Scientist: Which surface does the binder cover on TssJ, the lipoprotein of the bacterial type VI secretion system?

Colleague: A patch of beta strands and neighbouring loops, with hydrophobic side chains lying among charged ones. The structures are computed, and each change in binding is a model's estimate for that variant, with nothing measured.

Scientist: The target sequence is: MGWFLSLCLLVAGCATDRRSMLSAQNSEASLEERWGIKVLSIRLSAEGHMIDFRYRVLDPEKAVPLFDRNIKPYLVDEATGAMFTVPEPPKIGALRNTRKPQSERNYFILFANPGRYMQKGKSVTVVVGDFRAEHLVVE

The starting minibinder, our first parent sequence, is: DEEFEEEVEELAESLLSKVIKVVRKRAKKGMSKEEIIEVIMDASIEVVGKVDLEDDLKAEVIKKLMSILVRLLEKYGLDGLEVLKQ

Co-folded model of the target and the binder:
Amino acid sequence: MGWFLSLCLLVAGCATDRRSMLSAQNSEASLEERWGIKVLSIRLSAEGHMIDFRYRVLDPEKAVPLFDRNIKPYLVDEATGAMFTVPEPPKIGALRNTRKPQSERNYFILFANPGRYMQKGKSVTVVVGDFRAEHLVVE
Amino acid sequence: DEEFEEEVEELAESLLSKVIKVVRKRAKKGMSKEEIIEVIMDASIEVVGKVDLEDDLKAEVIKKLMSILVRLLEKYGLDGLEVLKQ
Repeated sequence: MGWFLSLCLLVAGCATDRRSMLSAQNSEASLEERWGIKVLSIRLSAEGHMIDFRYRVLDPEKAVPLFDRNIKPYLVDEATGAMFTVPEPPKIGALRNTRKPQSERNYFILFANPGRYMQKGKSVTVVVGDFRAEHLVVE
Repeated sequence: DEEFEEEVEELAESLLSKVIKVVRKRAKKGMSKEEIIEVIMDASIEVVGKVDLEDDLKAEVIKKLMSILVRLLEKYGLDGLEVLKQ
């Protein structure tokens, strides 16, 4: 018990910790400035078998990379590293928006949740290429 | 809104028979419930994806079909899916 408190101080005192700096740069304000989007929600759906990520585009020019059909989105469970993908049957396209983004419109990404492994209350990151929306709590 | 949700429900009902046919064709005796749910998901995406719909409407119809079929599976097992068989 006592030596875990020392670990907390090390994490707090690491000014050169690139992971902490990158995580802070991917905060809500950073997503709006860099990517032109605002996260609306991330929720279980389809009786817990899918995960529905919703976001609003504020600046379409900045948001363009999120709509690149050649970049596959992932959801990551931050505690375990488990990864969840968008179902992509042949010739149908992904269950995500890949058309030109428009200002003040809402968009989505649907992830498969095999075995209901993802549960409400878990902390997750949505990844699309360089885009990272971190520390989202599943609803 | 209410109008959008009604459209989702109508489309899901109209496509339900097609999805069930695909599920029956691919689901085998001995599959786990989780494996059958994956078949249901793949079938729902495949059937809805072939319809000319806007993307957000497709997403909602797929989720609705999933909810209906998973509930039937959980309540009645594979027999629930066969009740809709002709």

The first trial makes the binder replacements I37Q, A59F, S67G and R71N. On the target, helix 2's Ile37 rests against His49, while in helix 3 Ala59 meets Phe108, Ser67 grazes Ala46 and Glu47, and Arg71 pairs with Glu47. Is this predicted to be the better binder?

Colleague: No, far worse, with no reliable placement on the target. Phenylalanine may crowd a snug site and glycine may weaken the helix, but the causes cannot be separated.

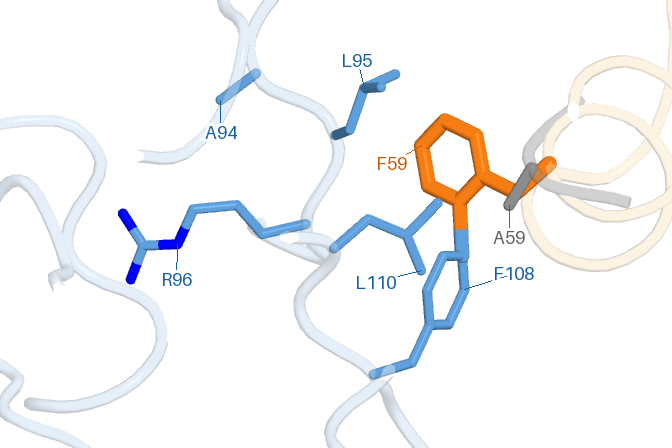
A59F near target Leu95, Phe108 and Leu110, with old side chains gray, new ones orange and target residues blue. These views use one predicted model apiece and draw its polar contacts as dashes; the discussion ignores those that don't recur across predictions.

Scientist: Ile37 lies against target His49, and Asp55 against target Phe108. How would you characterise I37L with D55K?

Colleague: Very unfavourable in the prediction, and the binding position is uncertain. Lysine might be repelled by the target's nearby Arg96 and Arg99, though leucine could also contribute.

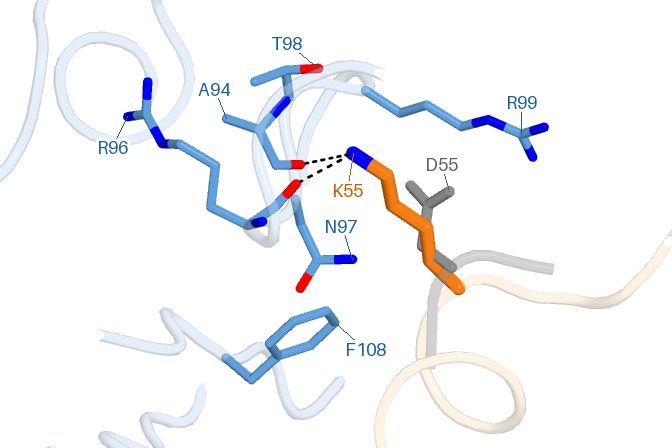
D55K beside target Arg96, Arg99 and Phe108.

Scientist: Take I37V, E38P, E60K and K63R. On the target, Ile37 touches His49, Glu38 brushes Pro114, and Glu60 and Lys63 form salt bridges with Arg54 and Asp52, respectively. Would the grip tighten or loosen?

Colleague: Loosen greatly, in a shifted predicted pose. Val37 and Arg63 keep those partners, but Pro38 and Lys60 have no stable contact. Proline in a helix and a positive charge facing target Arg54 are both plausible causes.

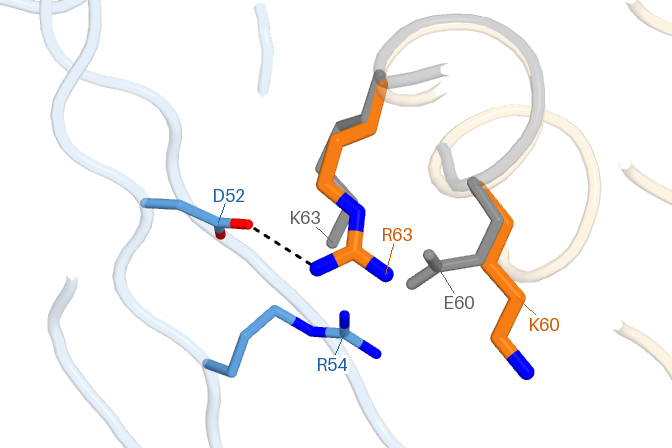
K63R and E60K near target Asp52 and Arg54, with the old binder laid onto the new pose.

Scientist: Met41 nestles among target His49, Met50, Pro87 and Ala112, and Glu74 pairs with target Arg116. With only M41H and E74D, would binding remain the same?

Colleague: No, predicted binding drops sharply, and no dependable complex emerges. A polar ring may fit that largely hydrophobic site poorly, and aspartate has less reach.

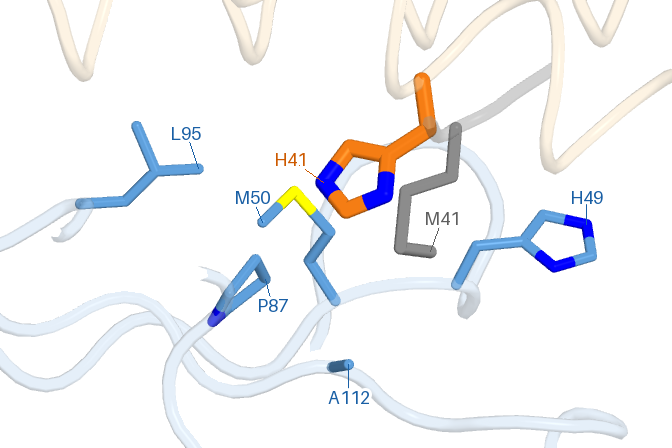
M41H among target His49, Met50, Pro87 and Ala112.

Scientist: Consider K50E, D52G, D55E and V70I. The binder's loop residue Asp52 has no steady partner. On the target, Lys50 grazes Ile92, Asp55 meets Phe108, and Val70 rests on Glu47 and His49. Is this variant predicted to bind better?

Colleague: Yes, and it becomes the parent sequence. Ile70 keeps both contacts, Glu55 lightly touches target Arg96, Asn97, Arg99 and Phe108, and Glu50 and Gly52 make no lasting contact. Better charge matching or fuller packing may help, but no replacement is isolated.

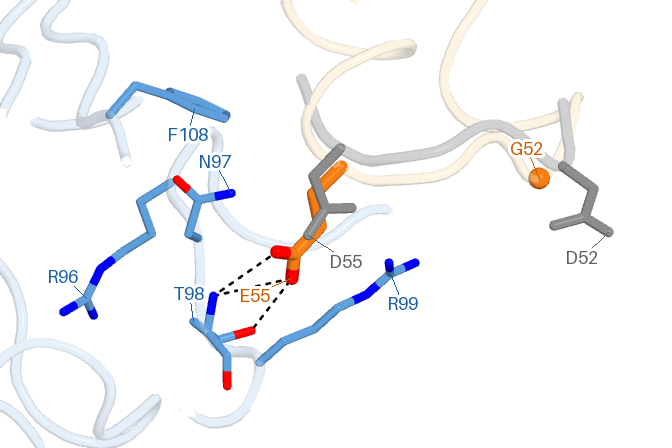
D55E and D52G, shown with target Arg96, Asn97, Arg99 and Phe108.

Scientist: What is the effect of E46F and I70Q? Glu46 just reaches target Ile92, and Ile70 sits against target Glu47 and His49.

Colleague: Predicted binding suffers badly, and the model cannot place the binder reliably. Losing hydrophobic packing at 70 may matter, as may the added bulk at 46.

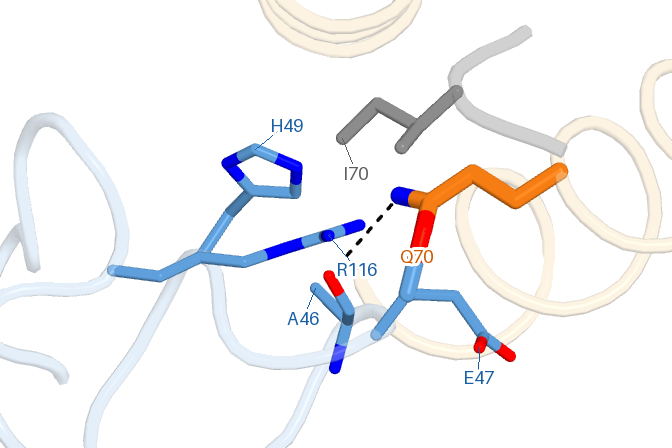
I70Q beside target Glu47 and His49.

Scientist: Lys58 brushes target Ile92 and Leu95, and Arg71 pairs with target Glu47. Would K58I and R71K tighten or loosen the grip?

Colleague: Neither, by the prediction, so the parent sequence stays. Ile58 still grazes Ile92, and Lys71 keeps the salt bridge, as its conserved charge would suggest.

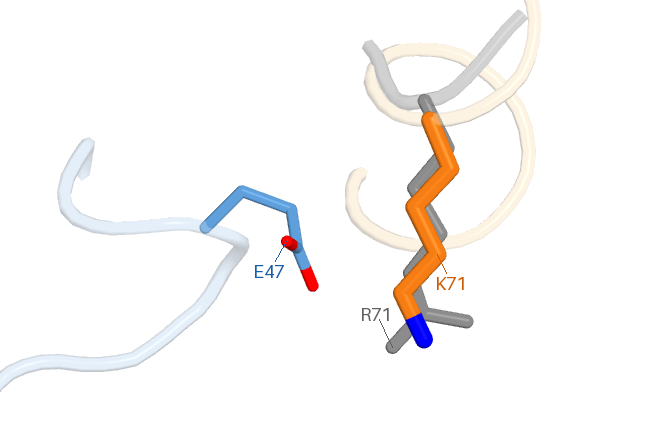
R71K beside target Glu47.

Scientist: Asp42 has no steady target contact, and Lys58 skims target Ile92 and Leu95. With only D42N and K58A, would binding remain the same?

Colleague: No, it is predicted to increase, and both are carried forward. Asn42 remains unengaged, Ala58 grazes target Ala94, and Glu55 gains a hydrogen bond to target Asn97. A small residue at 58 may let the helix settle, although the contacts explain little.

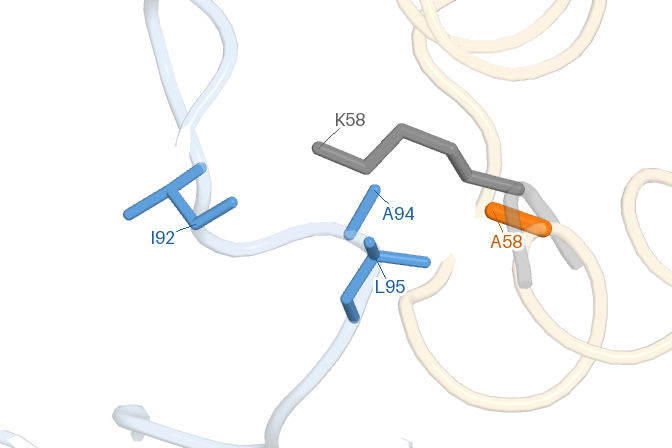
K58A near target Ile92, Ala94 and Leu95.

Scientist: V39I and V51Q change helix 2 residues with no regular target contact. Is this predicted to be the better binder?

Colleague: No, comparable, and neither is kept. The new side chains also make no steady contact, which probably explains it.

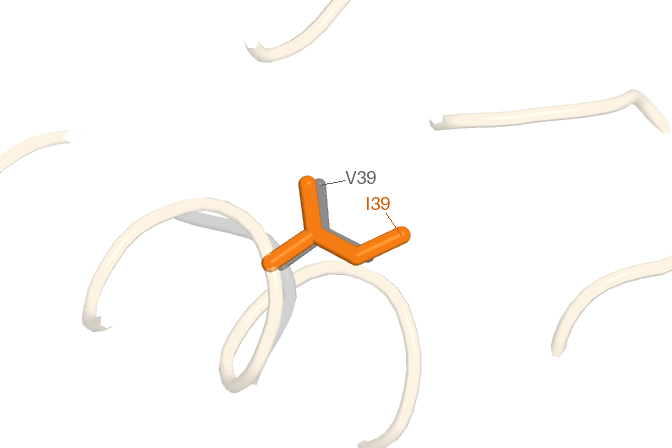
V39I, with no target residue close enough to draw.

Scientist: Met41 now contacts target Pro87 and Ala112, while Lys63 pairs with target Asp52 and leans on Leu110. How would you characterise M41F with K63A?

Colleague: Strongly unfavourable for predicted binding. On the target, Phe41 meets Met50, Pro87 and Leu95, but Ala63 only brushes Ser45 and Ala46. The lost salt bridge is a likely cost, and the rigid ring may be another.

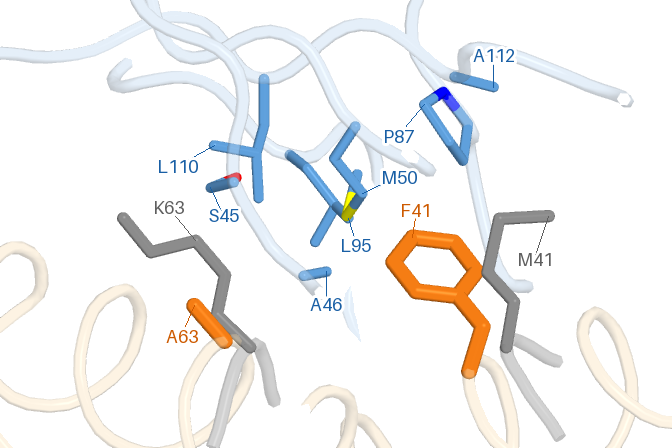
M41F and K63A near target Ser45, Ala46, Met50, Pro87 and Leu95.

Scientist: Asp56 lightly touches target Asn97, Asn106 and Phe108, while Val83 in helix 4 has no steady contact. Would D56E and V83K tighten or loosen the grip?

Colleague: Tighten it, in the prediction, giving a new parent sequence. Glu56 forms a salt bridge with target Arg54 and lies against Phe108, while Lys83 stays unengaged. Glutamate's extra carbon plausibly supplies the reach, though it is not tested alone.

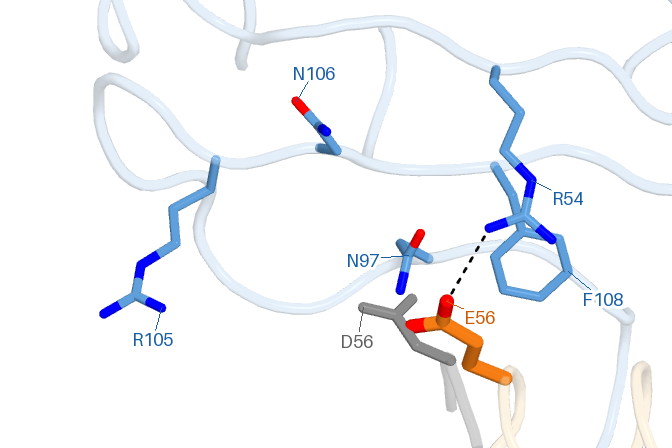
D56E beside target Arg54 and Phe108.

Scientist: In this parent sequence, Glu50 pairs with target Lys91, and Lys63 with target Asp52. With only E50Q and K63M, would binding remain the same?

Colleague: No, it is expected to decrease. Both salt bridges vanish, although Met63 still rests on target Leu110. Packing alone apparently does not make up for the missing charges.

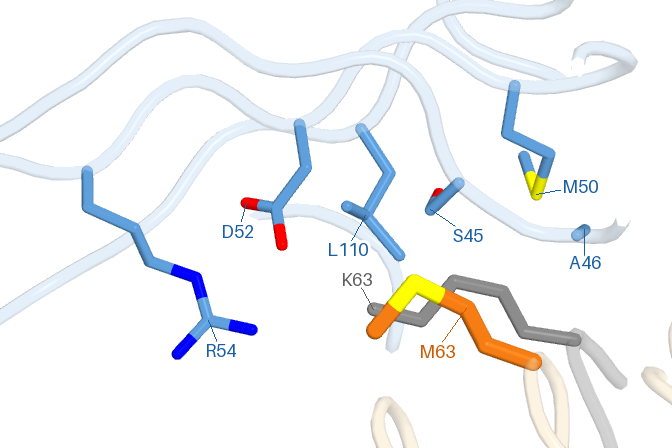
K63M near target Asp52, Arg54 and Leu110.

Scientist: Take E56S, A58L, I62V and R71L. On the target, Glu56 engages Arg54 and Phe108, Ala58 meets Ile92, Ile62 meets Leu95, and Arg71 pairs with Glu47. Is this predicted to bind better?

Colleague: No, worse. Ser56 and Leu58 make only glancing contacts, Val62 loses its partner, and Leu71 touches target Glu47 without a salt bridge. Shortened reach at 56 and 62 may contribute.

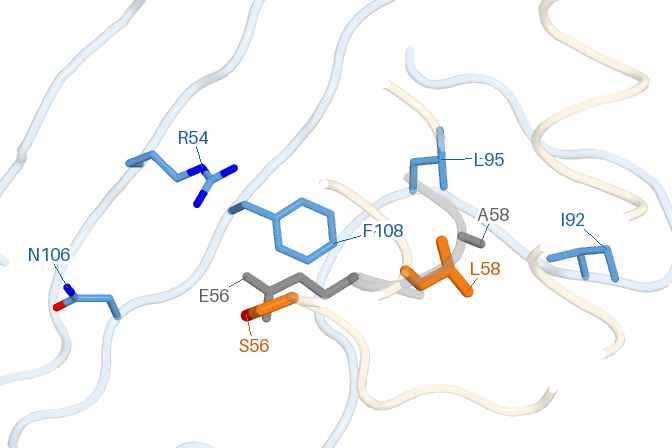
E56S and A58L near target Arg54, Ile92, Leu95 and Phe108.

Scientist: Glu50 pairs with target Lys91, and Glu74 now lacks a steady partner. What is the effect of E50L with E74Y?

Colleague: Neutral in the prediction, so neither is kept. Leu50 rests on target Pro90 and makes a backbone hydrogen bond with Lys91, while Tyr74 hydrogen-bonds to target Arg116. These may offset the lost salt bridge, or that bridge may matter little.

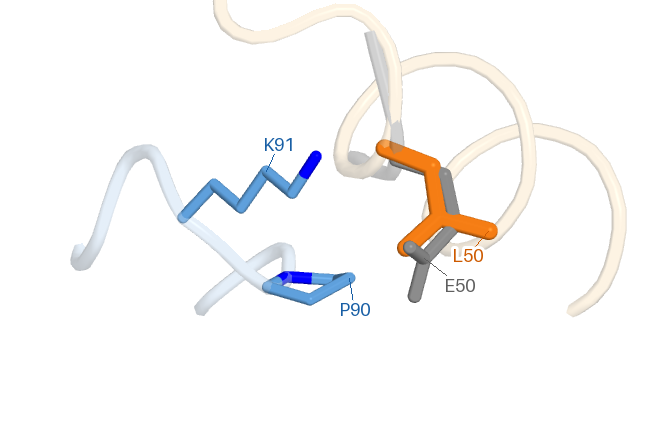
E50L beside target Pro90 and Lys91.

Scientist: The binder's loop residue Leu53 skims target Ile92, and Glu74 is unpaired. Would L53Q and E74D tighten or loosen the grip?

Colleague: Probably neither, says the model, and the parent sequence stands. Gln53 makes the same faint contact and Asp74 stays unpaired, so both positions seem peripheral here.

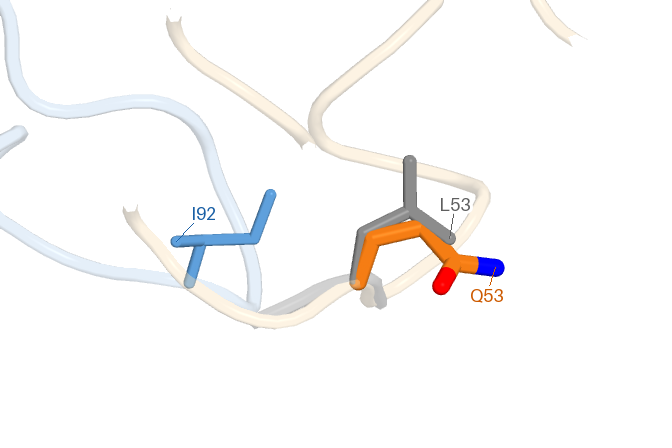
L53Q near target Ile92.

Scientist: Ile62 rests on target Leu95, and Ile70 on target Glu47 and His49. With only I62P and I70R, would binding remain the same?

Colleague: No, predicted binding falls steeply. Pro62 loses its contact and may distort helix 3. Arg70 pairs with target Glu47 and hydrogen-bonds to His49, but also approaches the like-charged Arg116.

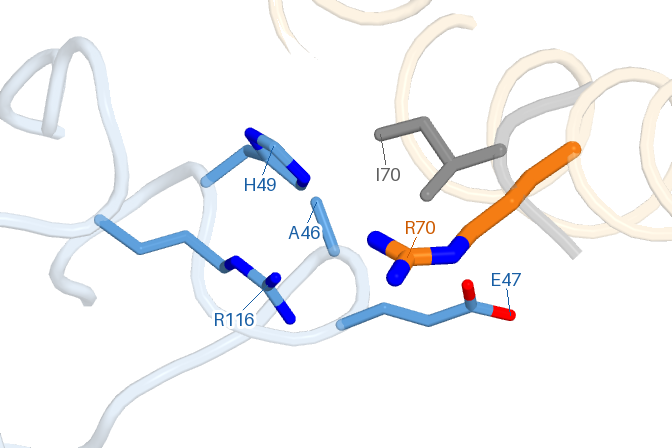
I70R among target Glu47, His49 and Arg116.

Scientist: Consider G49R, E55I, A59V and E60P. On the target, Gly49 skims the loop from Pro89 to Ile92, Glu55 pairs with Arg99, Ala59 meets Phe108, and Glu60 pairs with Arg54. Is this predicted to be the better binder?

Colleague: No, far worse. Arg49 lies against target Lys91 and Ile92, and Ile55 and Val59 touch Phe108, but both salt bridges disappear. Those losses and a helical proline could each hurt.

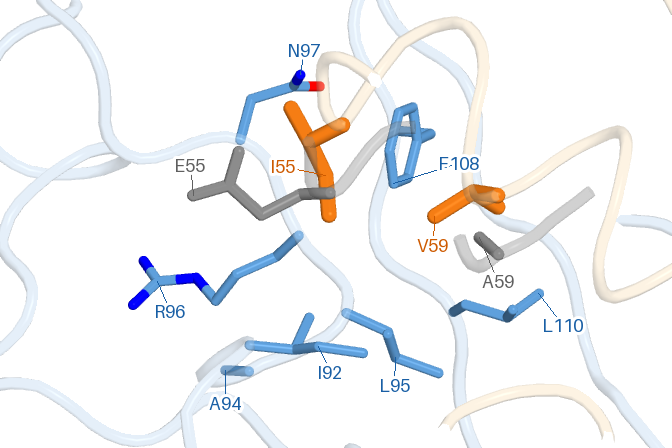
E55I and A59V near target Leu95, Arg96 and Phe108.

Scientist: How would you characterise G49F, E56R, K63L and I70R? On the target, Gly49 grazes the Pro89 loop, Glu56 pairs with Arg54, Lys63 pairs with Asp52, and Ile70 meets Glu47 and His49.

Colleague: Predicted binding suffers severely, with no trustworthy pose to inspect. Arg56 would face a like charge and Leu63 cannot form a salt bridge, though any of the replacements might contribute.

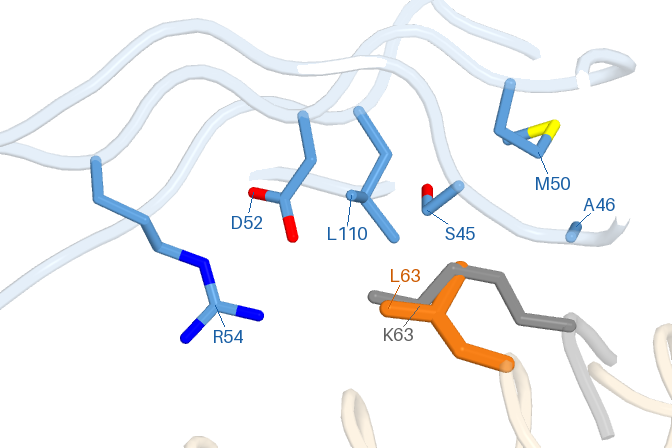
K63L near target Ala46, Asp52 and Leu110.

Scientist: Ser67 brushes target Ala46 and Glu47, and Arg71 pairs with that glutamate. Would S67V and R71Y tighten or loosen the grip?

Colleague: Neither, in the prediction, so they are not kept. Val67 settles against target Ala46, while Tyr71 loses steady contact. The salt bridge may be dispensable, or the new packing may compensate.

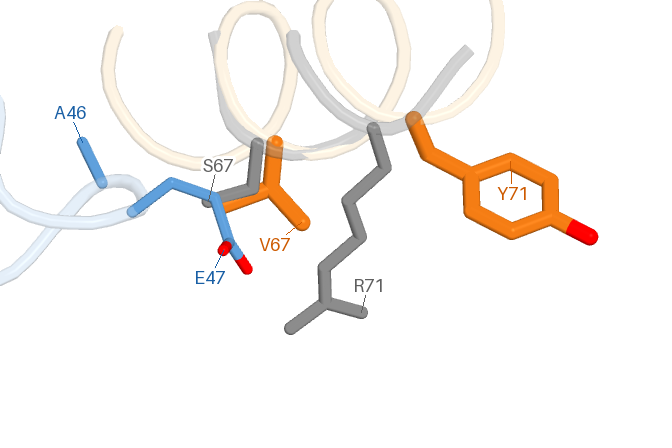
S67V and R71Y near target Ala46 and Glu47.

Scientist: Which design is best overall?

Colleague: The one carrying D42N, K50E, D52G, D55E, D56E, K58A, V70I and V83K, with a confidently modelled interface and far better predicted binding than the start.

Its sequence is: DEEFEEEVEELAESLLSKVIKVVRKRAKKGMSKEEIIEVIMNASIEVVGEVGLEEELAAEVIKKLMSILIRLLEKYGLDGLEKLKQ

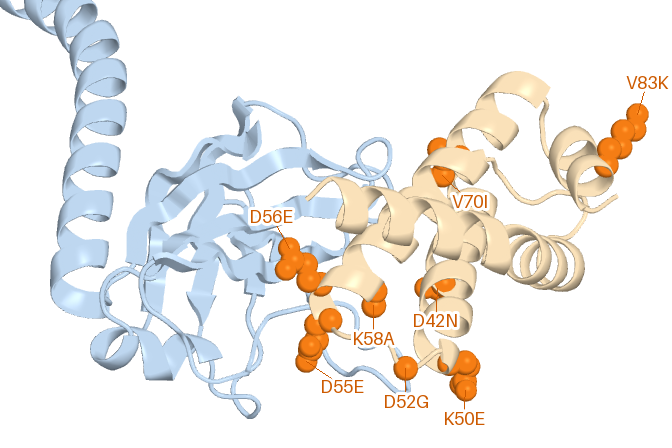
The final complex, with the target pale blue, the binder pale orange and side chains differing from the start as orange spheres.

Scientist: What does this target want from a binder?

Colleague: The predictions favor matched charges on helix 3: glutamate at 55 for the target's Arg99, glutamates at 56 and 60 for its Arg54, and lysine at 63 for its Asp52. They also favor hydrophobic packing, with the binder's Ile37, Met41, Met66 and Ile70 around target His49 and Met50, Ile45 on Pro87 and Pro89, and Ile62 on Leu95. Small alanines at 58 and 59 fit against target Ile92 and Phe108. Binder positions 50, 71 and 74 appear more tolerant.

Every trial changes several residues, so these preferences are inferences. The predictions argue against prolines in the interface helices, positive charges at 55, 56 or 60, uncharged residues at 63, rings at 41, and polar side chains at 70.